Residue replacements in an antibody Fv modelled against an N-acetyltransferase domain-containing protein

The target, an N-acetyltransferase domain-containing protein or one domain of it (residues unprefixed): MDIEIRKMTLEDVESTIELCNICFEESTDIAFAKETFQKYSDDENHIYLVGLKGNKIVAHLKITIIPTIYGEMATYAILNHVCVHPDYRREHYGTHLLDAAMNICKGKNVHSVELWSKNFRTAAHALYKKYGFIPQDAAYFKKVLD

The starting Fv (heavy chain H: and light chain L:, each numbered sequentially): VH: QVQLQQSGADLVRPGASVKLSCTASGFTISDYDMHWVKQRPEQGLEWIGRIDPDKGNTKYAPKFQDKATLTADTSSNTAYLQLSSLTSEDTAVYYCGRGSQINSWGQGTTLTVSS VL: DIVMTQSQKLMSTSVGDRVSITCKASQIVDIDLAWYQQKPGQSPKPLIYLANTRHTGVPDRFTGSGSGTDFTLTINNVQSDDLADYFCLQLYSDPYTFGAGTKLELK

This is the structural model for those sequences.
């Protein structure tokens, strides 16, 4: 295994956003991303991970830890923007990053980890099922606020 | 096989300067941050600083800001630690290390500063 | 500078025992904590990064735990080969700082 996994720093934000824009066909503004990251950088419930080959960022995910007061909804986490650079797929880097994320969550007493993946991403769905994620029988509703 | 080969032990006089080397094999140093660490029996391990050999950017611990200079030569795949105005306090073993998590270490160079 | 305190300088143990080595940060370092092993005459060897993730080739009997300021390296089923110094390192902010080390010796 030749990937180094660590927390994202402010200096990594531009490269990480470029990776995400490629992987998710997004156009995130880098100045906005840096400002938001810096504003919340001390919040231990927001953990941005990067996977590096050398100094090149080739994988990324974000962990958001959510404590709850509801009995059946013990502290849980959400994973977002799970991605691997297209040229580095087939090296198991996504699995290594997920392993690190699970270890972090276990160390912070997170009891379950959730993610959402668009219906057309069937290869990703197969990966998540193989990794141990269970598809949920529930509707997802989003309302945009102006 | 990733390996960091450091220069041999050195004996130098107070007030002199010395340049310690760390040559990499199995990887290209311009792809990684390179770190230097000082070890003394009573003071333990102290991080000196790091260099990005590709960009030349350096960062130093405040204690070493005026003592150490980190450089790299990508053509020889070698990182360097220069120590100036040597005193007995600089007698130590010096290690180089690779990566942001410092996950590969050289064998160390013993520096002795003595009159 | 963030001060990393390893309160136990020397620990004596027996083969087969469970040993816990502690490391406390003077301020929050979240999970940016690594553990190293150093045997006499050798360079440090990485054991744990991100507080609880083992480096490749490190036996399962080495486990890391903690976040924030309080961290523990646990060695289960201690072997004679585990005679060494153990250091924590915070990588949360510059300058990176090491604990003073805990020497593990066998009785």
């Amino acid at each position: 295994m030749d990937i180094e996994i660590r927390k994202m720093t402010l200096e990594d934000v531009e490269s990480t956003i470029e990776l995400c824009n490629i992987c998710f066909e997004e156009s995130t503004d880098i100045a906005f991303a840096k400002e938001t990251f810096q504003k919340y950088s001390d919040d231990e419930n927001h953990i941005y991970l990067v996977g590096l080959k050398g100094n090149k960022i080739v994988a990324h995910l974000k962990i958001t830890i959510i404590p709850t007061i509801y009995g059946e909804m013990a502290t849980y986490a959400i994973l977002n923007h799970v991605c691997v650079h297209p040229d580095y797929r087939r090296e198991h880097y996504g699995t290594h990053l997920l392993d690190a994320a699970m270890n972090i969550c276990k160390g912070k007493n997170v009891h379950s980890v959730e993610l959402w993946s668009k219906n057309f991403r069937t290869a990703a769905h197969a990966l998540y099922k193989k990794y141990g994620f269970i598809p949920q029988d529930a509707a997802y509703f989003k309302k945009v606020l102006d | 096989q990733v390996q960091l080969q450091q220069s041999g032990a050195d004996l130098v006089r107070p007030g002199a300067s010395v340049k310690l080397s760390c040559t990499a094999s199995g990887f290209t140093i311009s792809d990684y941050d390179m770190h230097w660490v000082k070890q003394r029996p009573e003071q333990g391990l102290e991080w000196i600083g790091r260099i990005d050999p590709d960009k030349g950017n350096t960062k130093y611990a405040p204690k070493f800001q005026d003592k150490a200079t980190l450089t790299a030569d990508t053509s020889s795949n070698t990182a360097y630690l220069q120590l100036s105005s040597l005193t007995s306090e600089d007698t130590a073993v010096y290690y180089c290390g690779r990566g942001s998590q410092i996950n590969s270490w050289g064998q160390g160079t013993t520096l002795t500063v003595s009159s | 500078d963030i001060v990393m305190t390893q309160s136990q300088k020397l620990m004596s143990t027996s083969v087969g025992d469970r040993v816990s080595i502690t490391c406390k940060a003077s301020q929050i370092v979240d999970i940016d904590l690594a553990w190293y092993q150093q045997k006499p005459g050798q360079s440090p060897k990485p054991l744990i990064y991100l507080a609880n993730t083992r480096h490749t080739g490190v036996p399962d009997r080495f486990t890391g735990s903690g976040s924030g300021t309080d961290f523990t390296l646990t060695i289960n089923n201690v072997q004679s080969d585990d005679l060494a110094d153990y250091f924590c390192l915070q990588l949360y902010s510059d300058p990176y700082t090491f604990g003073a080390g805990t020497k593990l010796e066998l009785k």

All structures here are predicted, and every outcome is computed from their interfaces rather than measured.

Trial 1 combines H:G99→S, H:S100→A, L:D32→H and L:Y49→P. In the starting design, H:G99 grazes E4, H:S100 hydrogen-bonds to E4 and R6, L:D32 forms a salt bridge with K7, and the framework residue L:Y49 rests against I5. The variant ranks far worse. The model cannot place it reliably on the target. Losing the salt bridge or putting proline in the framework could each contribute, but the effects cannot be separated.

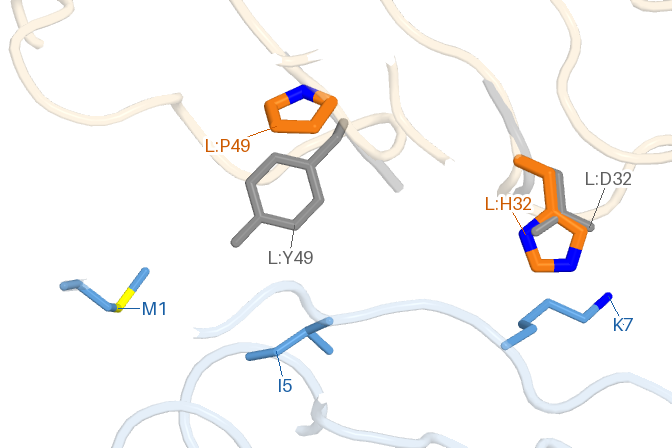
L:D32→H and L:Y49→P near M1, I5 and K7, with the variant laid onto the earlier pose and old side chains in gray, new ones in orange and target residues in blue. Each close-up shows one of several predicted models, with close polar atoms joined by dashes; a bond that most other predictions lack is treated as absent in the text.

Trial 2 applies H:Y32→W, H:G99→S, L:Y49→K and L:Y92→F to the starting design. H:Y32 lies against G54 and L:Y49 against I5, while H:G99 only brushes E4, and L:Y92 only brushes K7 and D42. Binding is predicted to be much weaker, and again no dependable pose emerges. Both trials so far alter H:G99 and L:Y49, which casts suspicion on these positions without singling out either.

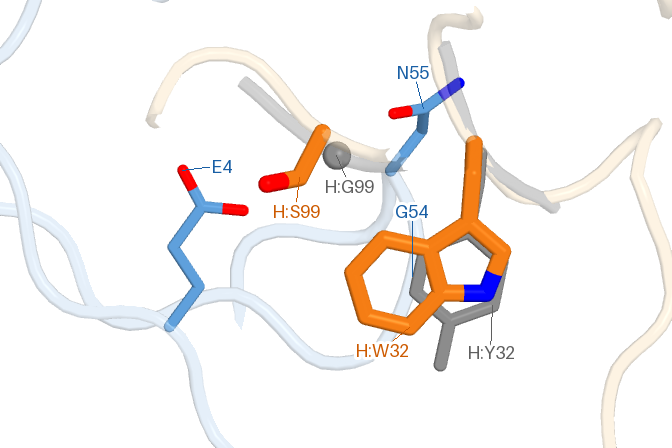
H:Y32→W and H:G99→S with E4, G54 and N55.

Trial 3 introduces H:D33→T, H:G99→Y, H:N103→R and L:T53→V. H:D33 bonds to N55 through its backbone, H:G99 and H:N103 in CDR-H3 hardly reach E4, and L:T53 hydrogen-bonds to the target's N103. This design ranks better and becomes the current lead. H:T33 adds a side-chain bond to N55. H:Y99 lies against E4 and G54 and bonds to the backbone of L52 and G54, while H:R103 contacts E4 and bonds to the backbone of I3. L:V53 trades the polar contact for nonpolar packing on A100, in a target helix. Nearby, H:R98 gains a salt bridge with D2 and H:Q101 a bond to the I5 backbone, although H:S100 loses its side-chain bonds. Larger CDR-H3 side chains probably help by filling space beside the target's N-terminal strand, but the credit belongs to the set.

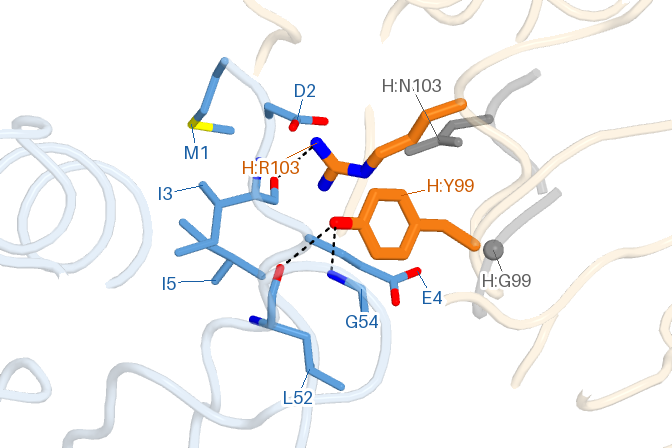
H:G99→Y and H:N103→R with D2, I3, E4, L52 and G54.

Trial 4 makes H:S30→P, L:I31→Y, L:Y49→G and L:N52→L. H:S30 is at the edge of N55, L:I31 sits against K7 and I104, L:Y49 covers I5, and L:N52 bonds to the backbone of N103. The result is a large predicted loss, with no trustworthy pose. Glycine removes the packing on I5, leucine cannot make a side-chain hydrogen bond, and tyrosine may crowd I104, so several causes are plausible.

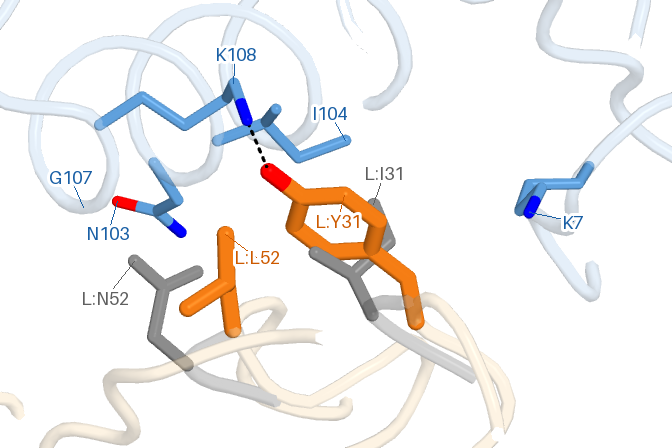
L:N52→L and L:I31→Y with K7, N103, I104 and K108.

Trial 5 tests L:Y49→V alone, at the framework position that contacts I5. It ranks far below the current lead. Valine keeps no stable contact with the target. The heavy chain is affected too: H:T33 loses its bonds to N55 and H:Y99 its bond to L52, while H:S100 regains bonds to E4 and R6. The tyrosine thus appears to help seat the whole Fv.

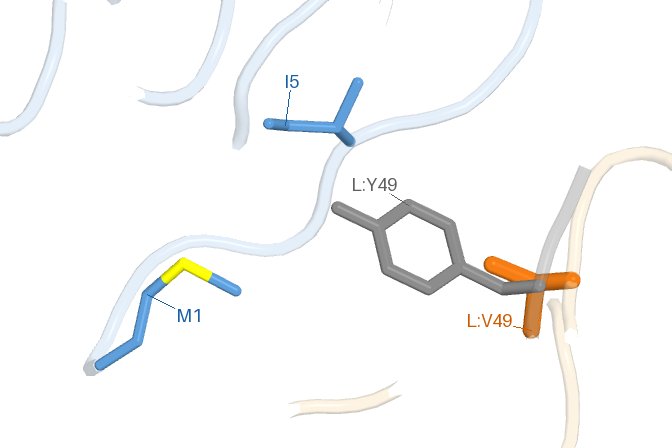
L:Y49→V with M1 and I5.

Trial 6 puts a longer aliphatic side chain at the same site opposite I5, with L:Y49→L. By the model, this variant is much less likely to bind. Leucine also fails to hold I5. H:S100 and H:Q101 pick up contacts with R6, but the salt bridge from H:R98 to D2 and the bonds from H:Y99 to L52 and G54 disappear. Hydrophobicity alone seems insufficient, and the reach and flat ring of tyrosine probably matter.

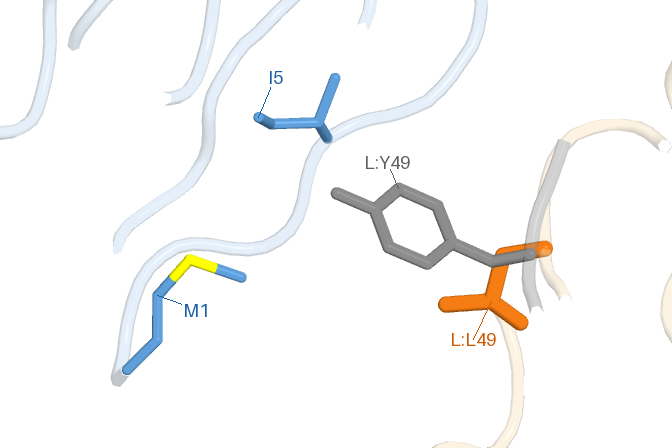
L:Y49→L with M1 and I5.

Trial 7 joins H:S100→A, H:Q101→T, L:D30→G and L:V53→I. Both heavy-chain residues make backbone bonds to E4, and H:Q101 also bonds to the I5 backbone. L:D30 pairs with K7 and K108, and L:V53 touches A100. The combination ranks lower. The backbone bonds to E4 survive, H:T101 bonds to E4 in place of I5, L:I53 extends to N103, and H:Y32 gains a backbone bond to N55. However, L:G30 gives up the lysine salt bridges, and H:Y99 loses its bonds to L52 and G54. These losses may outweigh the gains, though no replacement is isolated.

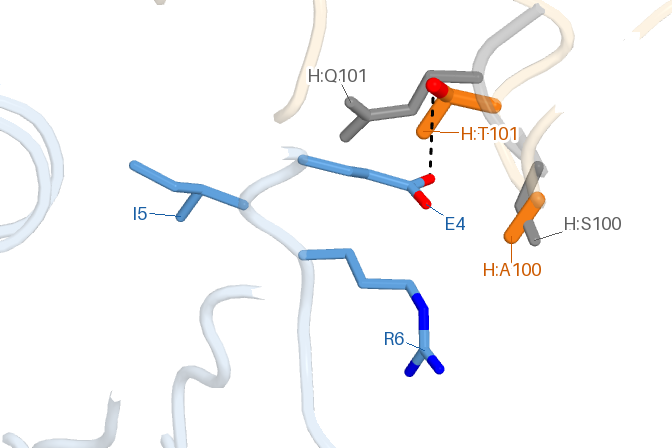
H:Q101→T and H:S100→A with E4, I5 and R6.

Trial 8 makes only L:N52→S, in CDR-L2, where the asparagine leans on N103 and bonds to its backbone. The variant ranks far worse, and its placement on the target becomes uncertain. Serine is polar but shorter, whereas the leucine of trial 4 is similar in size but nonpolar. The site probably needs both the length and the hydrogen-bonding amide of asparagine.

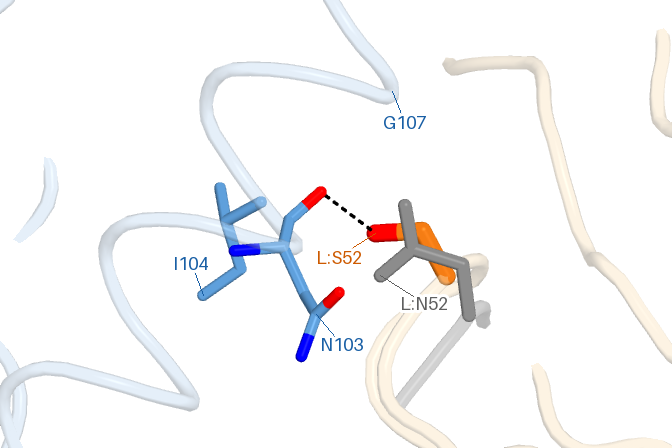
L:N52→S with N103, I104 and G107.

Trial 9 comprises H:D31→S, L:D32→E, L:Y49→H and L:T56→V. H:D31 bonds to N55 through its backbone, L:D32 pairs with K7, L:Y49 contacts I5, and L:T56 skims M1. The model predicts much weaker binding and settles on no reliable pose. Given trials 5 and 6, replacing L:Y49 could be enough to explain this, even with another aromatic ring, so little can be concluded about the other replacements.

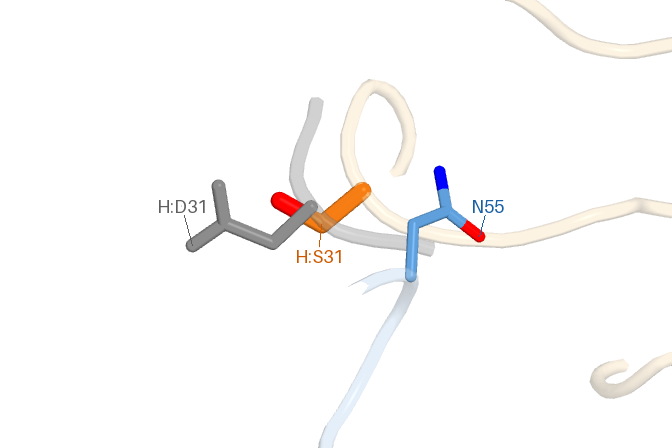
H:D31→S with N55.

Trial 10 is the single replacement L:Y96→R, at a CDR-L3 position with no consistent target contact. It ranks higher and is carried forward in the current lead. The arginine makes no consistent contact either, so the contacts do not explain the improvement. An indirect effect on the neighbouring loops is possible.

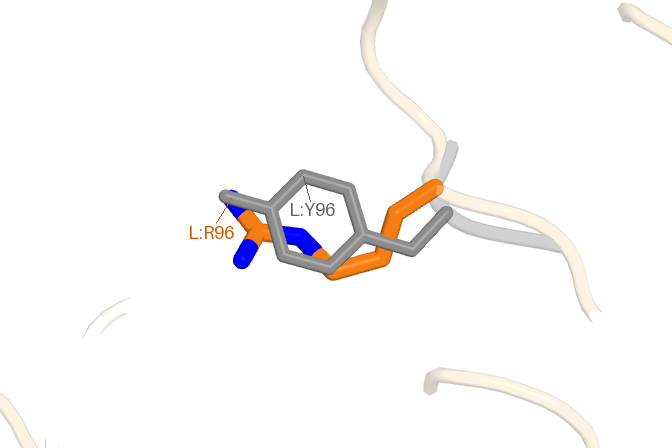
L:Y96→R, with no target residue close enough to be drawn.

Trial 11 makes L:Y92→R, also in CDR-L3, where the tyrosine lightly touches K7 and D42. The ranking is essentially unchanged, and the current lead stays. The arginine forms a salt bridge with D42 but also approaches the positive K7, so attraction and repulsion may cancel.

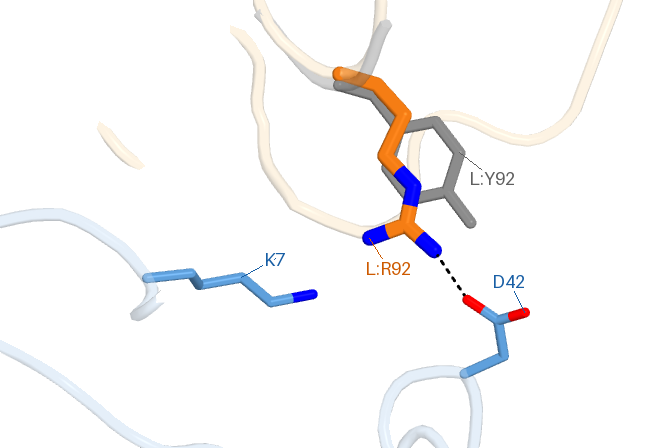
L:Y92→R with K7 and D42.

Trial 12 introduces H:N57→K in CDR-H2, where the asparagine has no lasting contact with the target. The variant ranks about level with the current lead and is not adopted. The lysine likewise finds no partner, consistent with a tolerant position outside the main interface.

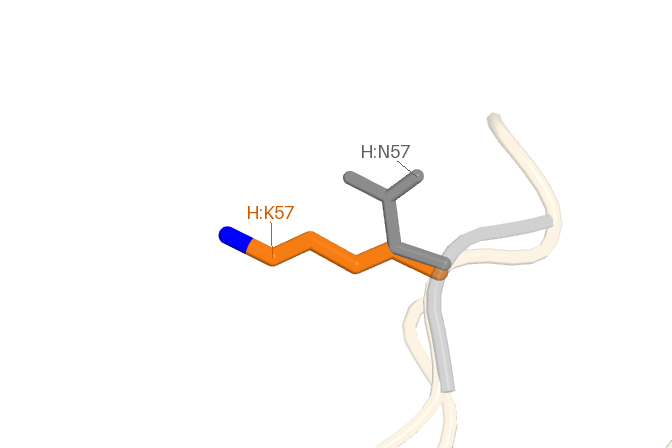
H:N57→K, with no target residue near enough to be shown.

Trial 13 tests H:S100→K, at a residue that now holds E4 only through its backbone. This gives a predicted loss. The backbone bond persists, and the lysine lies against R6. Although the acidic E4 is close, the side chain meets a basic residue, which is probably unfavorable.

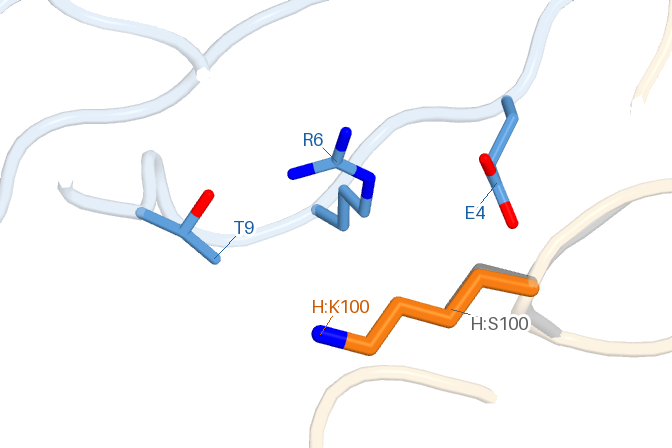
H:S100→K with E4, R6 and T9.

Trial 14 combines H:D31→Y, H:T33→N, H:Y99→D and H:S100→Y. H:D31 and H:T33 bond to N55, and H:S100 to E4. In the current lead, H:Y99 packs against E4 and G54 and bonds to the backbone of D2, L52 and G54. The variant ranks about the same and is not kept. The backbone bonds to N55 and E4 remain, as expected for contacts that depend little on the side chain. H:N33 lacks the threonine's side-chain bond, and H:D99 drops the tyrosine's bonds while bringing negative charge near E4. New packing of H:Y100 on R6 and an added backbone bond from H:Y31 to N55 may compensate.

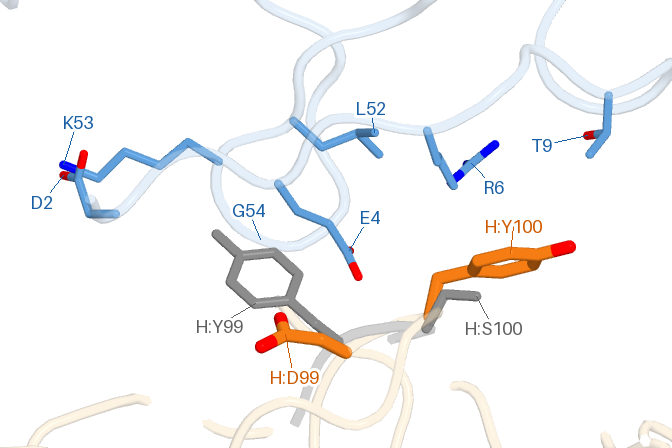
H:Y99→D and H:S100→Y with D2, E4, R6, L52 and G54.

Trial 15 makes H:S100→R, again replacing the serine whose backbone binds E4. It is predicted to bind far more weakly. The backbone bond holds, but the arginine presses against R6, placing like charges together. Since lysine also ranks lower, while the bulky tyrosine is accommodated in trial 14, charge is a likelier cause than size.

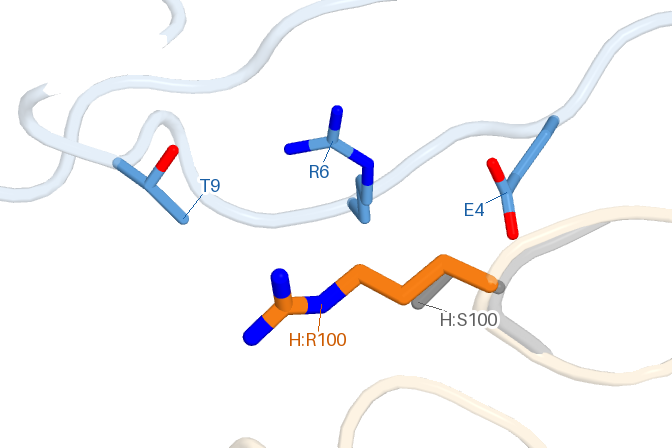
H:S100→R with E4, R6 and T9.

Trial 16 uses H:Y99→F, removing only the hydroxyl from the residue that bonds to D2, L52 and G54 and packs against E4 and G54. The variant ranks worse. Phenylalanine retains only the packing on E4, and a regained bond from H:S100 to E4 does not make up the difference. The hydroxyl probably anchors the ring to the target backbone, although trial 14 suggests that other changes can offset its loss.

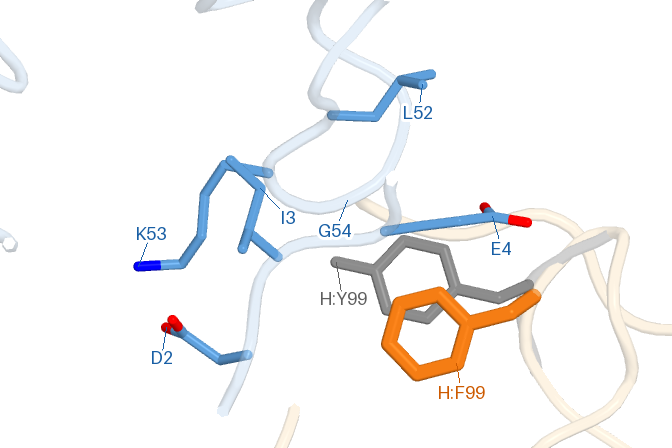
H:Y99→F with D2, E4, L52 and G54.

Trial 17 brings together H:M34→I, H:N57→K, H:Q101→N and L:Y92→R. H:M34 and H:N57 have no regular target contact, H:Q101 packs against E4 and bonds to both E4 and the I5 backbone, and L:Y92 grazes K7 and D42. The design is predicted to bind more tightly and becomes the current lead. H:N101 keeps the backbone bond to E4 and exchanges the I5 bond for a side-chain bond to E4, while H:R103 stops packing on E4. L:R92 again pairs with D42 near K7, H:K57 just reaches E11, and H:I34 stays off the target. Because H:N57→K and L:Y92→R are neutral alone, the gain may come from H:Q101→N, H:M34→I or the combination. The new E4 bond is not a sufficient explanation, since H:T101 makes one in the lower-ranked trial 7.

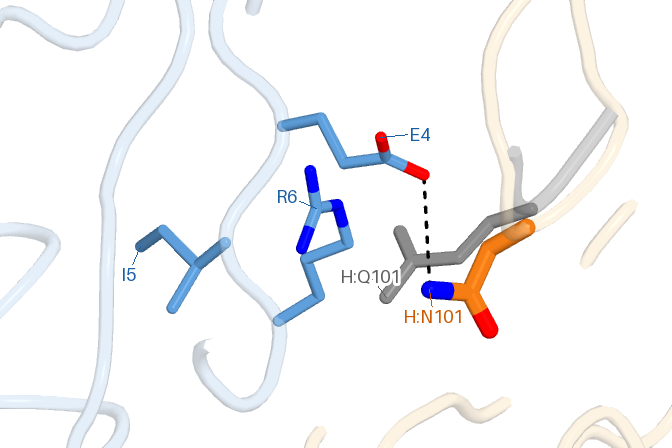
H:Q101→N with E4, I5 and R6.

The design from trial 17 is the best overall, ranking far better than the start with a confidently predicted interface. It carries H:D33→T, H:G99→Y, H:N103→R and L:T53→V from trial 3, L:Y96→R from trial 10, and all the replacements of trial 17.

Its sequence is: VH: QVQLQQSGADLVRPGASVKLSCTASGFTISDYTIHWVKQRPEQGLEWIGRIDPDKGKTKYAPKFQDKATLTADTSSNTAYLQLSSLTSEDTAVYYCGRYSNIRSWGQGTTLTVSS VL: DIVMTQSQKLMSTSVGDRVSITCKASQIVDIDLAWYQQKPGQSPKPLIYLANVRHTGVPDRFTGSGSGTDFTLTINNVQSDDLADYFCLQLRSDPRTFGAGTKLELK

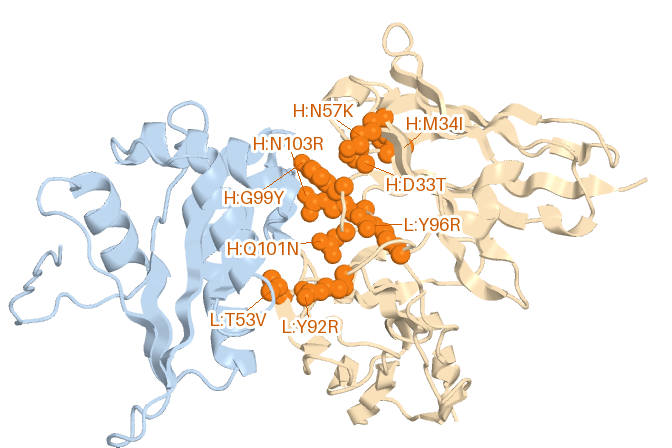
The whole final complex, with the target in pale blue, the binder in pale orange and side chains that differ from the start as orange spheres.

The predictions favor a binder that grips the target's N-terminal segment, the G54–N55 loop and the helix around N103 together. Single replacements give the clearest support to tyrosine at L:49 against I5, asparagine at L:52 against N103, and tyrosine at H:99, whose hydroxyl can reach the target backbone. Arginine is preferred to tyrosine at L:96, for reasons the contacts do not reveal. H:100 and H:101 hold E4 through their backbones, as H:31 and H:33 hold N55, and are best served here by short, neutral polar side chains at H:100, H:101 and H:33. With less direct evidence, the model favors aspartates at L:30 and L:32 facing the lysine patch of K7 and K108, arginines at H:98 and H:103 toward D2 and I3, and nonpolar side chains at L:31, L:50 and L:53 against I104, I5 and A100, respectively. The changes it most clearly disfavors are replacing L:Y49 or L:N52, removing the hydroxyl of H:Y99 on its own, and placing a positive charge at H:100 beside R6.